Target, a nuclear transport factor 2 family protein from Azospirillum: MTLPSPVLAYIDADGRNDGVALIDAFAPDAAVKDEGRTHVGQKAIGAWWRAAKAKYQHVIEPLESTEDGRTTRVLVNVTGQFPGTPARMVFAFRVEDSRIAGLEITP

Starting nanobody, numbered sequentially along the chain: QVQLVESGGALVQPGGSLRLSCAASGFDVGRYSMRWYRQAPGKEREWVAGISGYSGTTKYEDSVKGRFTISRDDARNTVYLQMNSLKPEDTAVYYCAKESFSFSSGFQTYWGQGTQVTVSS

Structure prediction before any mutation:
């Protein structure tokens, strides 16, 4: 599986629980959309990620990826402290200028 | 909008068989954990069987193992519960459930309205 550099940086930072590296993978004005909620900018994205980690202590495992233009869709196995774990989800990364410009997470 | 419609409940004699159906709309059944629960009169709702999203891994409550089979037809967007060797203690309203997770909303369960299964002579 071949992934763009900022997507690999996101996955690696998430696995090491490194919030600074995770935020740095995003463009300054990037957005994360998670089930109808949108978090705009590195500060909001960092807060979203830290809250999710604190609540679920989740681990992500990329399983497959496809690319469509600037969008990389990664099928992710998410294990964490929630009923019904693990969950399979799609992380759709939009990459611009070697940074994540957008991330949409859907089932 | 998420909708789950159960059908196939009936009155049957002990030892009989029934196949319950759960027709889903508003989502793809293959992407989520789908489960059957049942609730007997005066009792709490209990888990019976489940089928995971994507892989389709099945799990069963001990008292129904070997008698009940959960399955999924992605093309018809429908989940089934085949119930064999039915016993009076299987009498209950059977509910189909969709389970989902998101980082923002957490774990959520969506229920159908249920279908009545009665096992008596």
């Amino acid at each position: 599986m071949t992934l763009p550099s900022p997507v690999l940086a996101y996955i690696d930072a998430d696995g090491r629980n490194d919030g600074v590296a995770l935020i740095d993978a995003f463009a300054p004005d990037a957005a994360v959309k998670d089930e109808g909620r949108t978090h705009v900018g590195q500060k909001a994205i960092g807060a979203w990620w830290r809250a999710a980690k604190a609540k679920y202590q989740h681990v992500i495992e990329p399983l497959e990826s496809t690319e469509d233009g600037r969008t990389t869709r990664v099928l992710v196995n998410v294990t964490g402290q929630f009923p019904g774990t693990p969950a399979r989800m799609v992380f759709a990364f939009r990459v611009e200028d070697s940074r994540i410009a957008g991330l949409e997470i859907t089932p | 909008q998420v909708q789950l419609v159960e059908s196939g409940g009936a009155l049957v004699q002990p030892g009989g068989s029934l196949r319950l159906s759960c027709a889903a709309s508003g989502f793809d059944v293959g992407r989520y954990s789908m489960r059957w629960y049942r609730q007997a009169p005066g009792k709490e709702r209990e888990w019976v069987a489940g089928i995971s999203g994507y892989s389709g891994t099945t799990k069963y409550e001990d008292s129904v193992k070997g008698r009940f089979t959960i399955s999924r037809d992605d093309a018809r967007n429908t989940v089934y519960l085949q119930m064999n060797s039915l016993k009076p203690e299987d009498t209950a309203v059977y509910y189909c459930a969709k389970e989902s997770f998101s980082f923002s909303s957490g774990f959520q369960t969506y229920w159908g309205q249920g279908t009545q299964v009665t096992v008596s002579s």

All structures and binding outcomes below were predicted from modelled interfaces, and none was measured.

## Variant 1: Y32K

For predicted binding to the target, Y32K was inconsequential. In the binder's CDR1, Y32 had rested against target P107. Lysine kept that contact and added a hydrogen bond to the P107 backbone, with no evident benefit. The starting design remained the template, the best design so far.

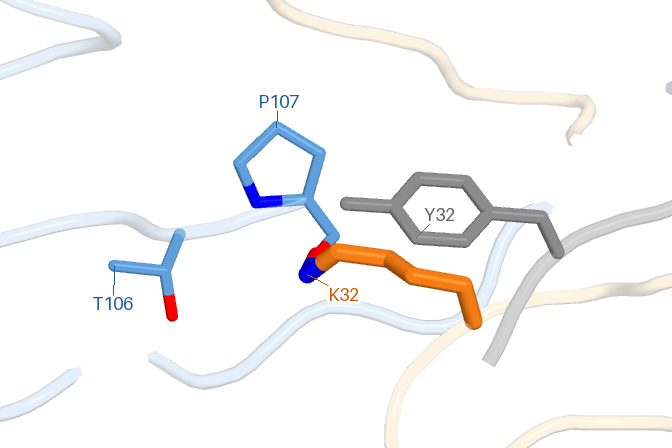
Y32K near target T106 and P107, with the old side chain in gray, the new one in orange and target residues in blue. The close-ups each come from a single predicted structure, whose polar contacts are dashed; only those that persist from model to model count as bonds in the text.

## Variant 2: F101H

What F101H produced was weaker predicted binding. In CDR3, F101 had sat against target Y56, F82, A87 and M89. Histidine could not be placed reliably, but its smaller, polar ring probably suited this aromatic and hydrophobic patch less well. F101 was kept.

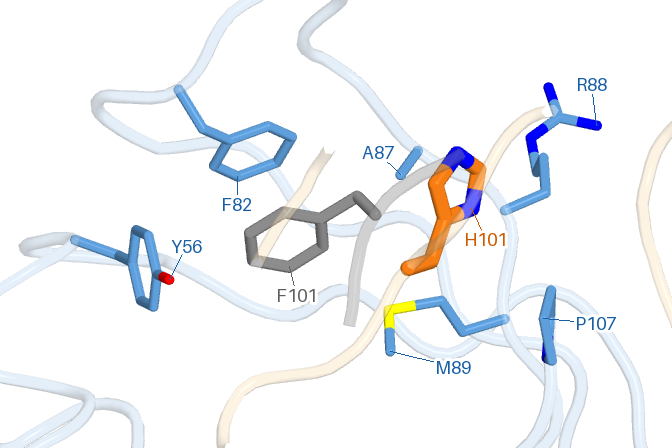
F101H among target Y56, F82, A87 and M89.

## Variant 3: S105F

Introducing S105F into the binder left its predicted affinity essentially unchanged. The CDR3 serine had only grazed target E35. Phenylalanine lay against target E35 and R37, but binder S102 lost its hydrogen bond to E35. The gain and loss may have cancelled, and the replacement was dropped.

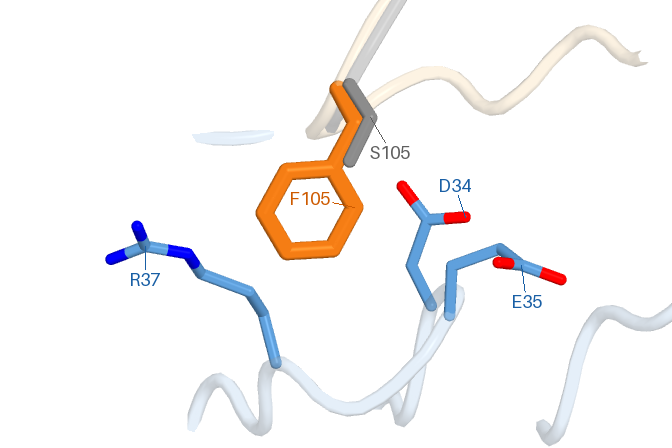
S105F beside target D34, E35 and R37.

## Variant 4: F101I

With F101I, the binder was predicted to underperform the template. The model gave no dependable position for isoleucine, so it was unclear which contacts with target Y56, F82, A87 and M89 survived. Together with F101H, this suggested that the patch preferred a side chain both large and nonpolar, perhaps a flat ring. Phenylalanine stayed.

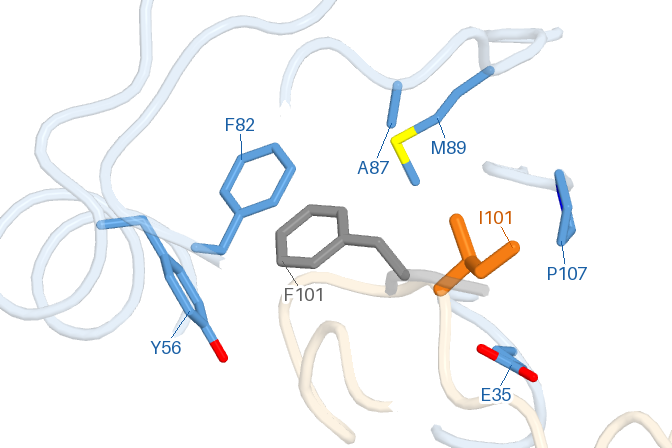
F101I with target Y56, F82, A87 and M89.

## Variant 5: S52W+S55T+F107Y

Computed affinity after S52W+S55T+F107Y stood about level with that of the template. Neither CDR2 serine had made steady contact, whereas W52 hydrogen-bonded to the backbone of target P86 and T55 brushed target R88. In CDR3, Y107 kept phenylalanine's contacts with target P83 and G84 and also reached F82. The added contacts brought no net gain, and the set was not adopted.

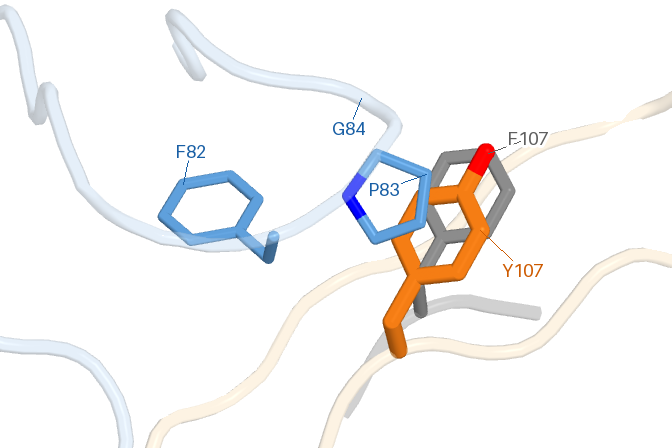
F107Y beside target F82, P83 and G84.

## Variant 6: R35H

In the R35H variant, predicted recognition of the target was poorer. R35, in CDR1, had made only glancing contact with target G84, and the placement of histidine was uncertain. The contacts did not explain the loss. Arginine was retained.

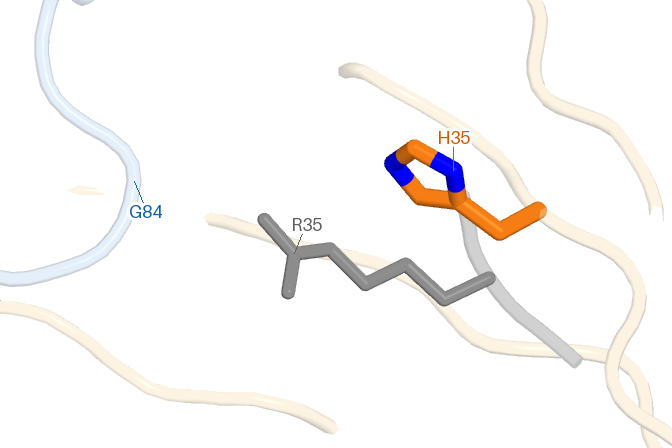
R35H near target G84.

## Variant 7: F103L

For modelled binding, F103L was harmful. In CDR3, F103 had reached into a largely hydrophobic pocket lined by target A52, H58, V78, F91 and I105. Leucine could not be positioned with confidence. Although nonpolar, it was probably too small to fill the space left by the ring, and the template was unchanged.

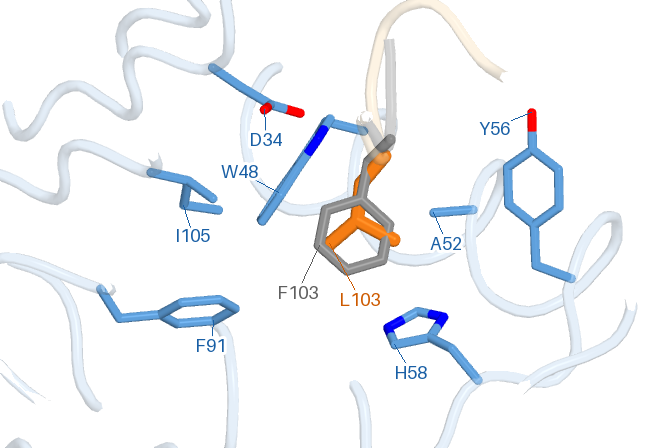
F103L among target W48, A52, H58, F91 and I105.

## Variant 8: S105G

What S105G produced was essentially unaltered predicted binding. Glycine, like serine, only skimmed target E35, while binder R31 gained packing against target P107. Neither enlarging nor removing this CDR3 side chain had mattered, suggesting that it contributed little. S105 stayed.

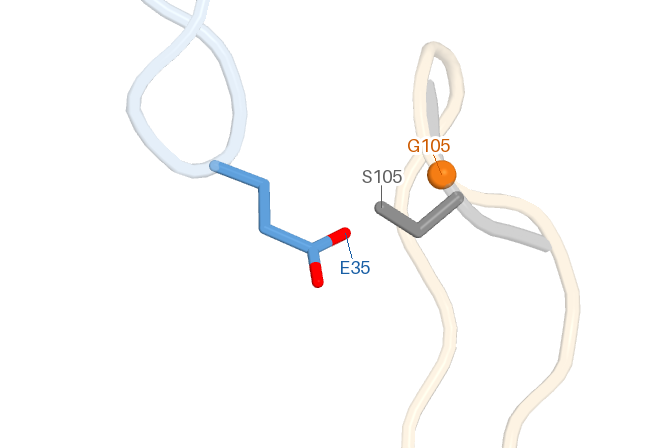
S105G next to target E35.

## Variant 9: S33L+S52W+S55T

Introducing S33L+S52W+S55T increased the binder's predicted affinity. None of these serines had held a steady contact. Now L33 in CDR1 lightly touched target G84, while in CDR2, W52 hydrogen-bonded to the backbone of target P86 and T55 grazed target R88.

The larger side chains may have fitted the target loop better, with the indole NH a natural donor for a backbone carbonyl. S52W+S55T had brought no gain alongside F107Y, which hinted at a role for L33, but no variant isolated it. All three replacements entered the template.

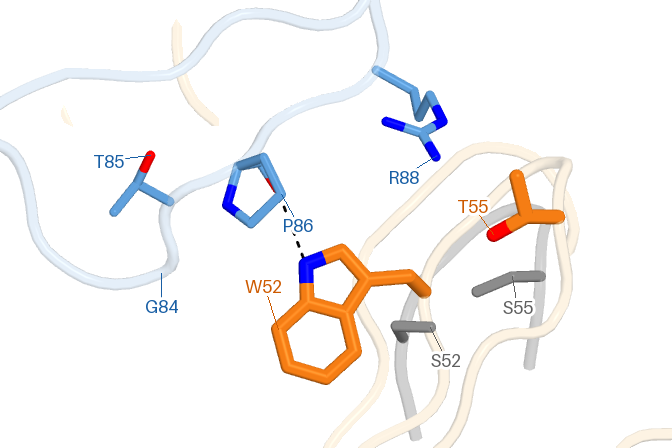
S52W and S55T beside target G84, T85, P86 and R88.

## Variant 10: T57D

With T57D, the binder was predicted to perform much like the template. T57, in CDR2, had lacked a stable contact. Aspartate formed a salt bridge with target R88, and binder W52 and Y54 gained packing against target R88 and V90, respectively. Despite the complementary charges, no advantage emerged, and the template kept T57.

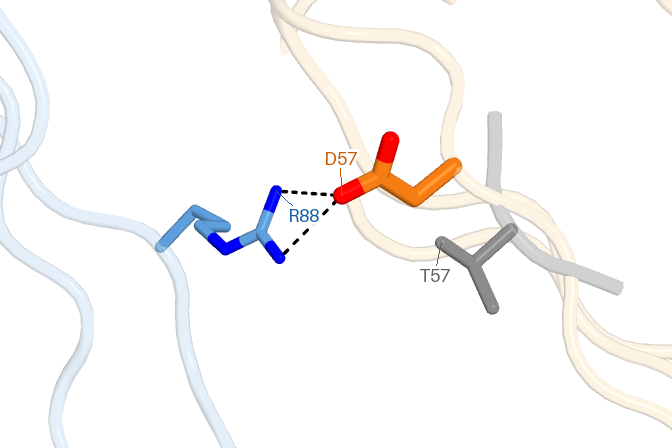
T57D near target R88.

## Variant 11: G53S

Predicted affinity after G53S stood above that of the template. At this CDR2 position, glycine and serine both made only marginal contact with target R88, so the contacts offered no explanation. Serine permits fewer backbone conformations and may have steadied the loop. G53S was carried forward.

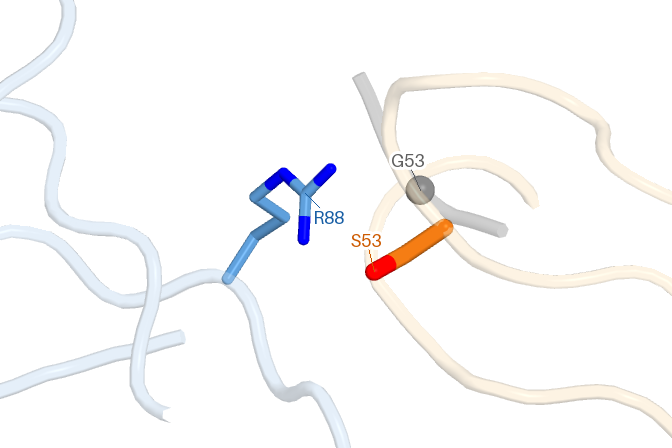
G53S beside target R88.

## Variant 12: F103M

In the F103M variant, modelled recognition of the target was poorer. In the current template, F103 contacted target W48, A52, H58, V78, M89, F91 and I105. Methionine kept W48, A52 and H58, along with a backbone hydrogen bond to target D34, but lost the strand residues V78, M89, F91 and I105. A new hydrogen bond from binder S104 to target W48 apparently could not offset the emptier pocket. F103 stayed.

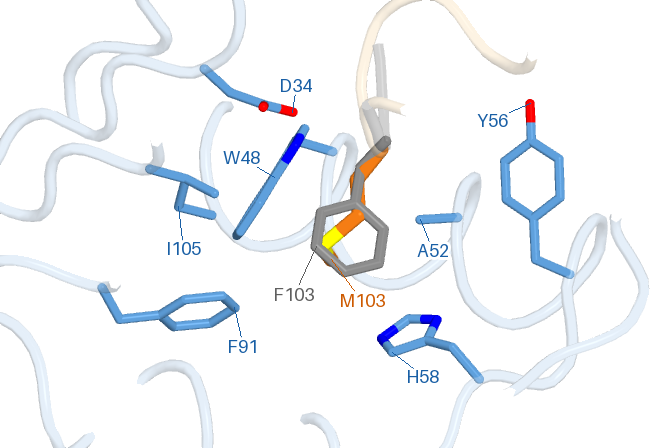
F103M with target D34, W48, A52, H58, F91 and I105.

## Variant 13: F107Y

For predicted binding, F107Y alone was of little consequence. Tyrosine lay against target P83 and G84 as phenylalanine had. The shared ring seemed to supply the contact, with the hydroxyl adding little, and the template kept F107.

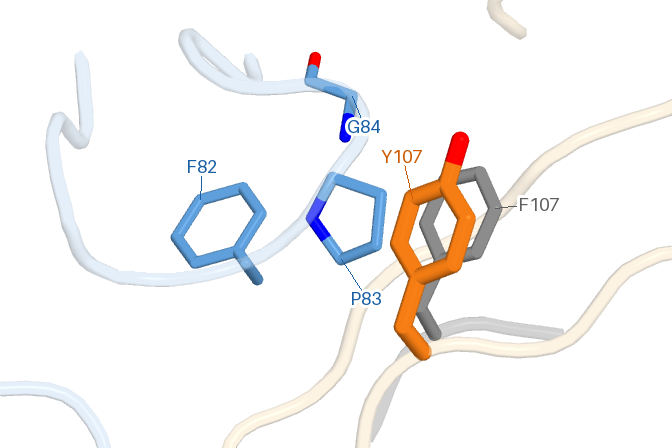
F107Y near target F82, P83 and G84.

## Variant 14: T57D

What T57D produced on the template carrying S53 was tighter predicted binding. Where threonine had no steady partner, aspartate again formed a salt bridge with target R88. This time binder T55 also hydrogen-bonded to R88 and packed against it. Only G53S distinguished this design from variant 10, so S53 may have helped arrange CDR2 around the arginine. D57 joined the template.

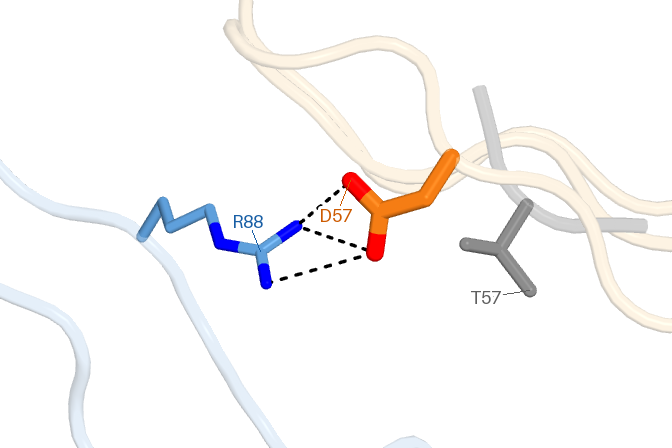
T57D alongside target R88.

## Variant 15: D57T+S104K+F107Y

Introducing D57T+S104K+F107Y sharply decreased predicted affinity. In the template, D57 paired with target R88, S104 in CDR3 hydrogen-bonded to target D34 through both backbone and side chain, and F107 rested on target P83 and G84. None of the new residues could be located reliably.

Undoing T57D probably accounted for part of the loss. The design differed from variant 13 only by S104K, which implicated lysine as well: despite a charge complementary to D34, it may have been too long for the site. The set was discarded.

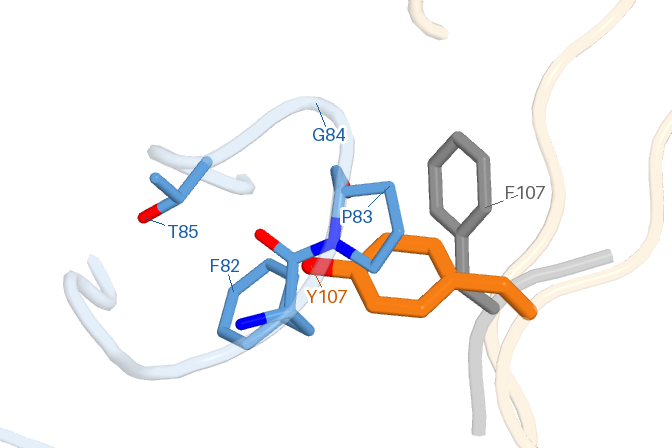
F107Y near target F82, P83, G84 and T85, with the variant laid onto the template's pose.

## Variant 16: S104Y

With S104Y, the binder underperformed the template in the prediction. Tyrosine hydrogen-bonded to target R37 and lay against it, but gave up serine's bonds to target D34. Binder F103 gained contact with target Y56, while binder W52 lost a hydrogen bond to the target G84 backbone and binder T55 lost its packing against target R88. The bulky ring may have shifted the binder enough to disturb CDR2. S104 was kept.

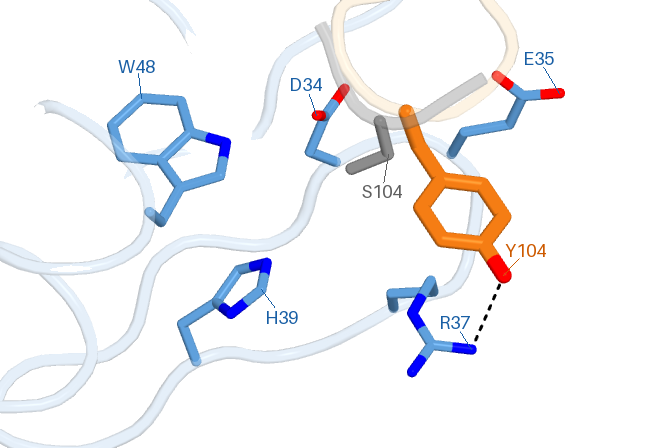
S104Y among target D34, E35, R37, H39 and W48.

## Variant 17: F103L

Computed affinity after F103L stood below that of the current template. Like methionine, leucine retained target W48, A52 and H58 but lost V78, M89, F91 and I105. Its backbone hydrogen-bonded to target D34, the backbone of binder S53 bonded to target R88, and binder S104 gained packing against target D34 and R37. These additions apparently did not make up for the ring's reach across the pocket, and F103 remained.

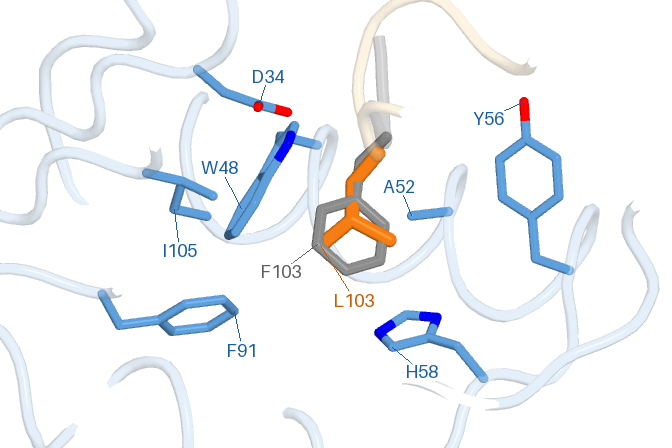
F103L beside target D34, W48, A52, H58, F91 and I105.

## Variant 18: F103I

In the F103I variant, predicted recognition of the target was far poorer. Phenylalanine had spanned the pocket from the target's helical W48 and A52 to its strands, whereas isoleucine yielded no trustworthy placement. Branching close to the backbone may have added a shape mismatch to the short reach seen with leucine. The replacement was rejected.

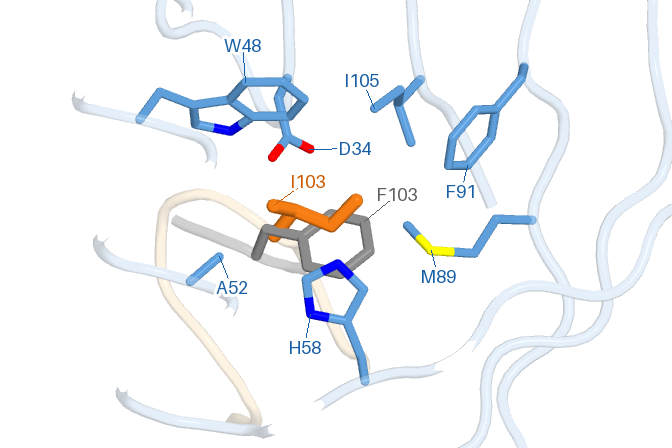
F103I among target W48, A52, H58, M89, F91 and I105.

## Variant 19: S53F

For predicted binding, S53F was very harmful. Serine had only brushed target R88, and phenylalanine packed against both A87 and R88. However, binder W52 lost its hydrogen bond to the target P86 backbone, and binder Y54 lost both its packing against target P107 and its bond to that residue's backbone. The large ring probably displaced its CDR2 neighbours. S53 was retained.

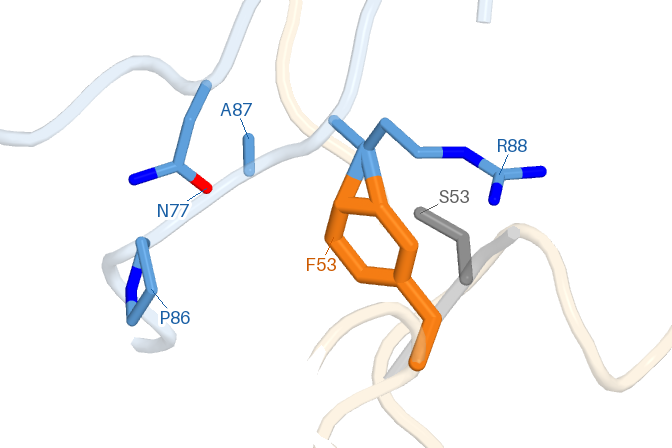
S53F near target N77, P86, A87 and R88.

## Final design

The best design was variant 14, carrying S33L+S52W+G53S+S55T+T57D. It was predicted to bind far better than the starting nanobody, with moderate confidence in the modelled interface.

Final sequence: QVQLVESGGALVQPGGSLRLSCAASGFDVGRYLMRWYRQAPGKEREWVAGIWSYTGDTKYEDSVKGRFTISRDDARNTVYLQMNSLKPEDTAVYYCAKESFSFSSGFQTYWGQGTQVTVSS

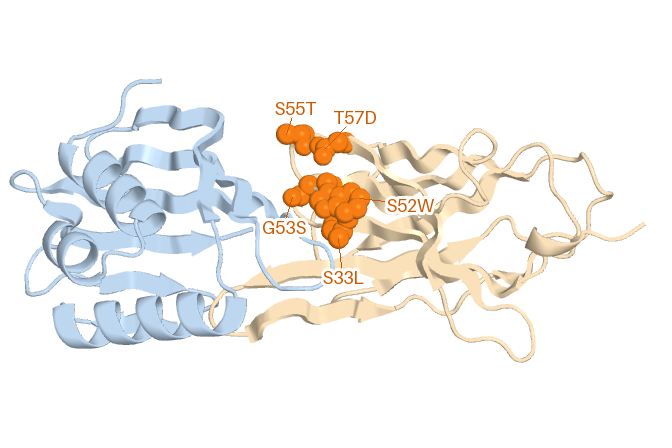
The final complex, with the target in pale blue, the binder in pale orange and side chains that differ from the start as orange spheres.

## What the predictions favored

In CDR3, the predictions favored phenylalanine at binder position 103, filling the pocket of target W48, A52, H58, V78, M89, F91 and I105, and at 101, covering target Y56, F82, A87 and M89. Beside these rings, the small polar S102 and S104 hydrogen-bonded to target E35 and D34, respectively. Binder position 107 accepted phenylalanine or tyrosine, and positions 32 and 105 tolerated the replacements tried.

The predicted gains came from CDR1 and CDR2. The hydrophobic L33 and W52, introduced together with T55, met the target loop at G84 and P86. The hydroxyl-bearing T55 and acidic D57 engaged target R88, although D57 helped only once serine occupied position 53. Binder Y54 lay against target L75 and R88, and joined R31 and Y32 in contacting target P107.

The changes to avoid in the binder were aliphatic side chains at 103, histidine or isoleucine at 101, histidine in place of R35, and bulky residues at 53 or 104, where new contacts came at the expense of existing hydrogen bonds.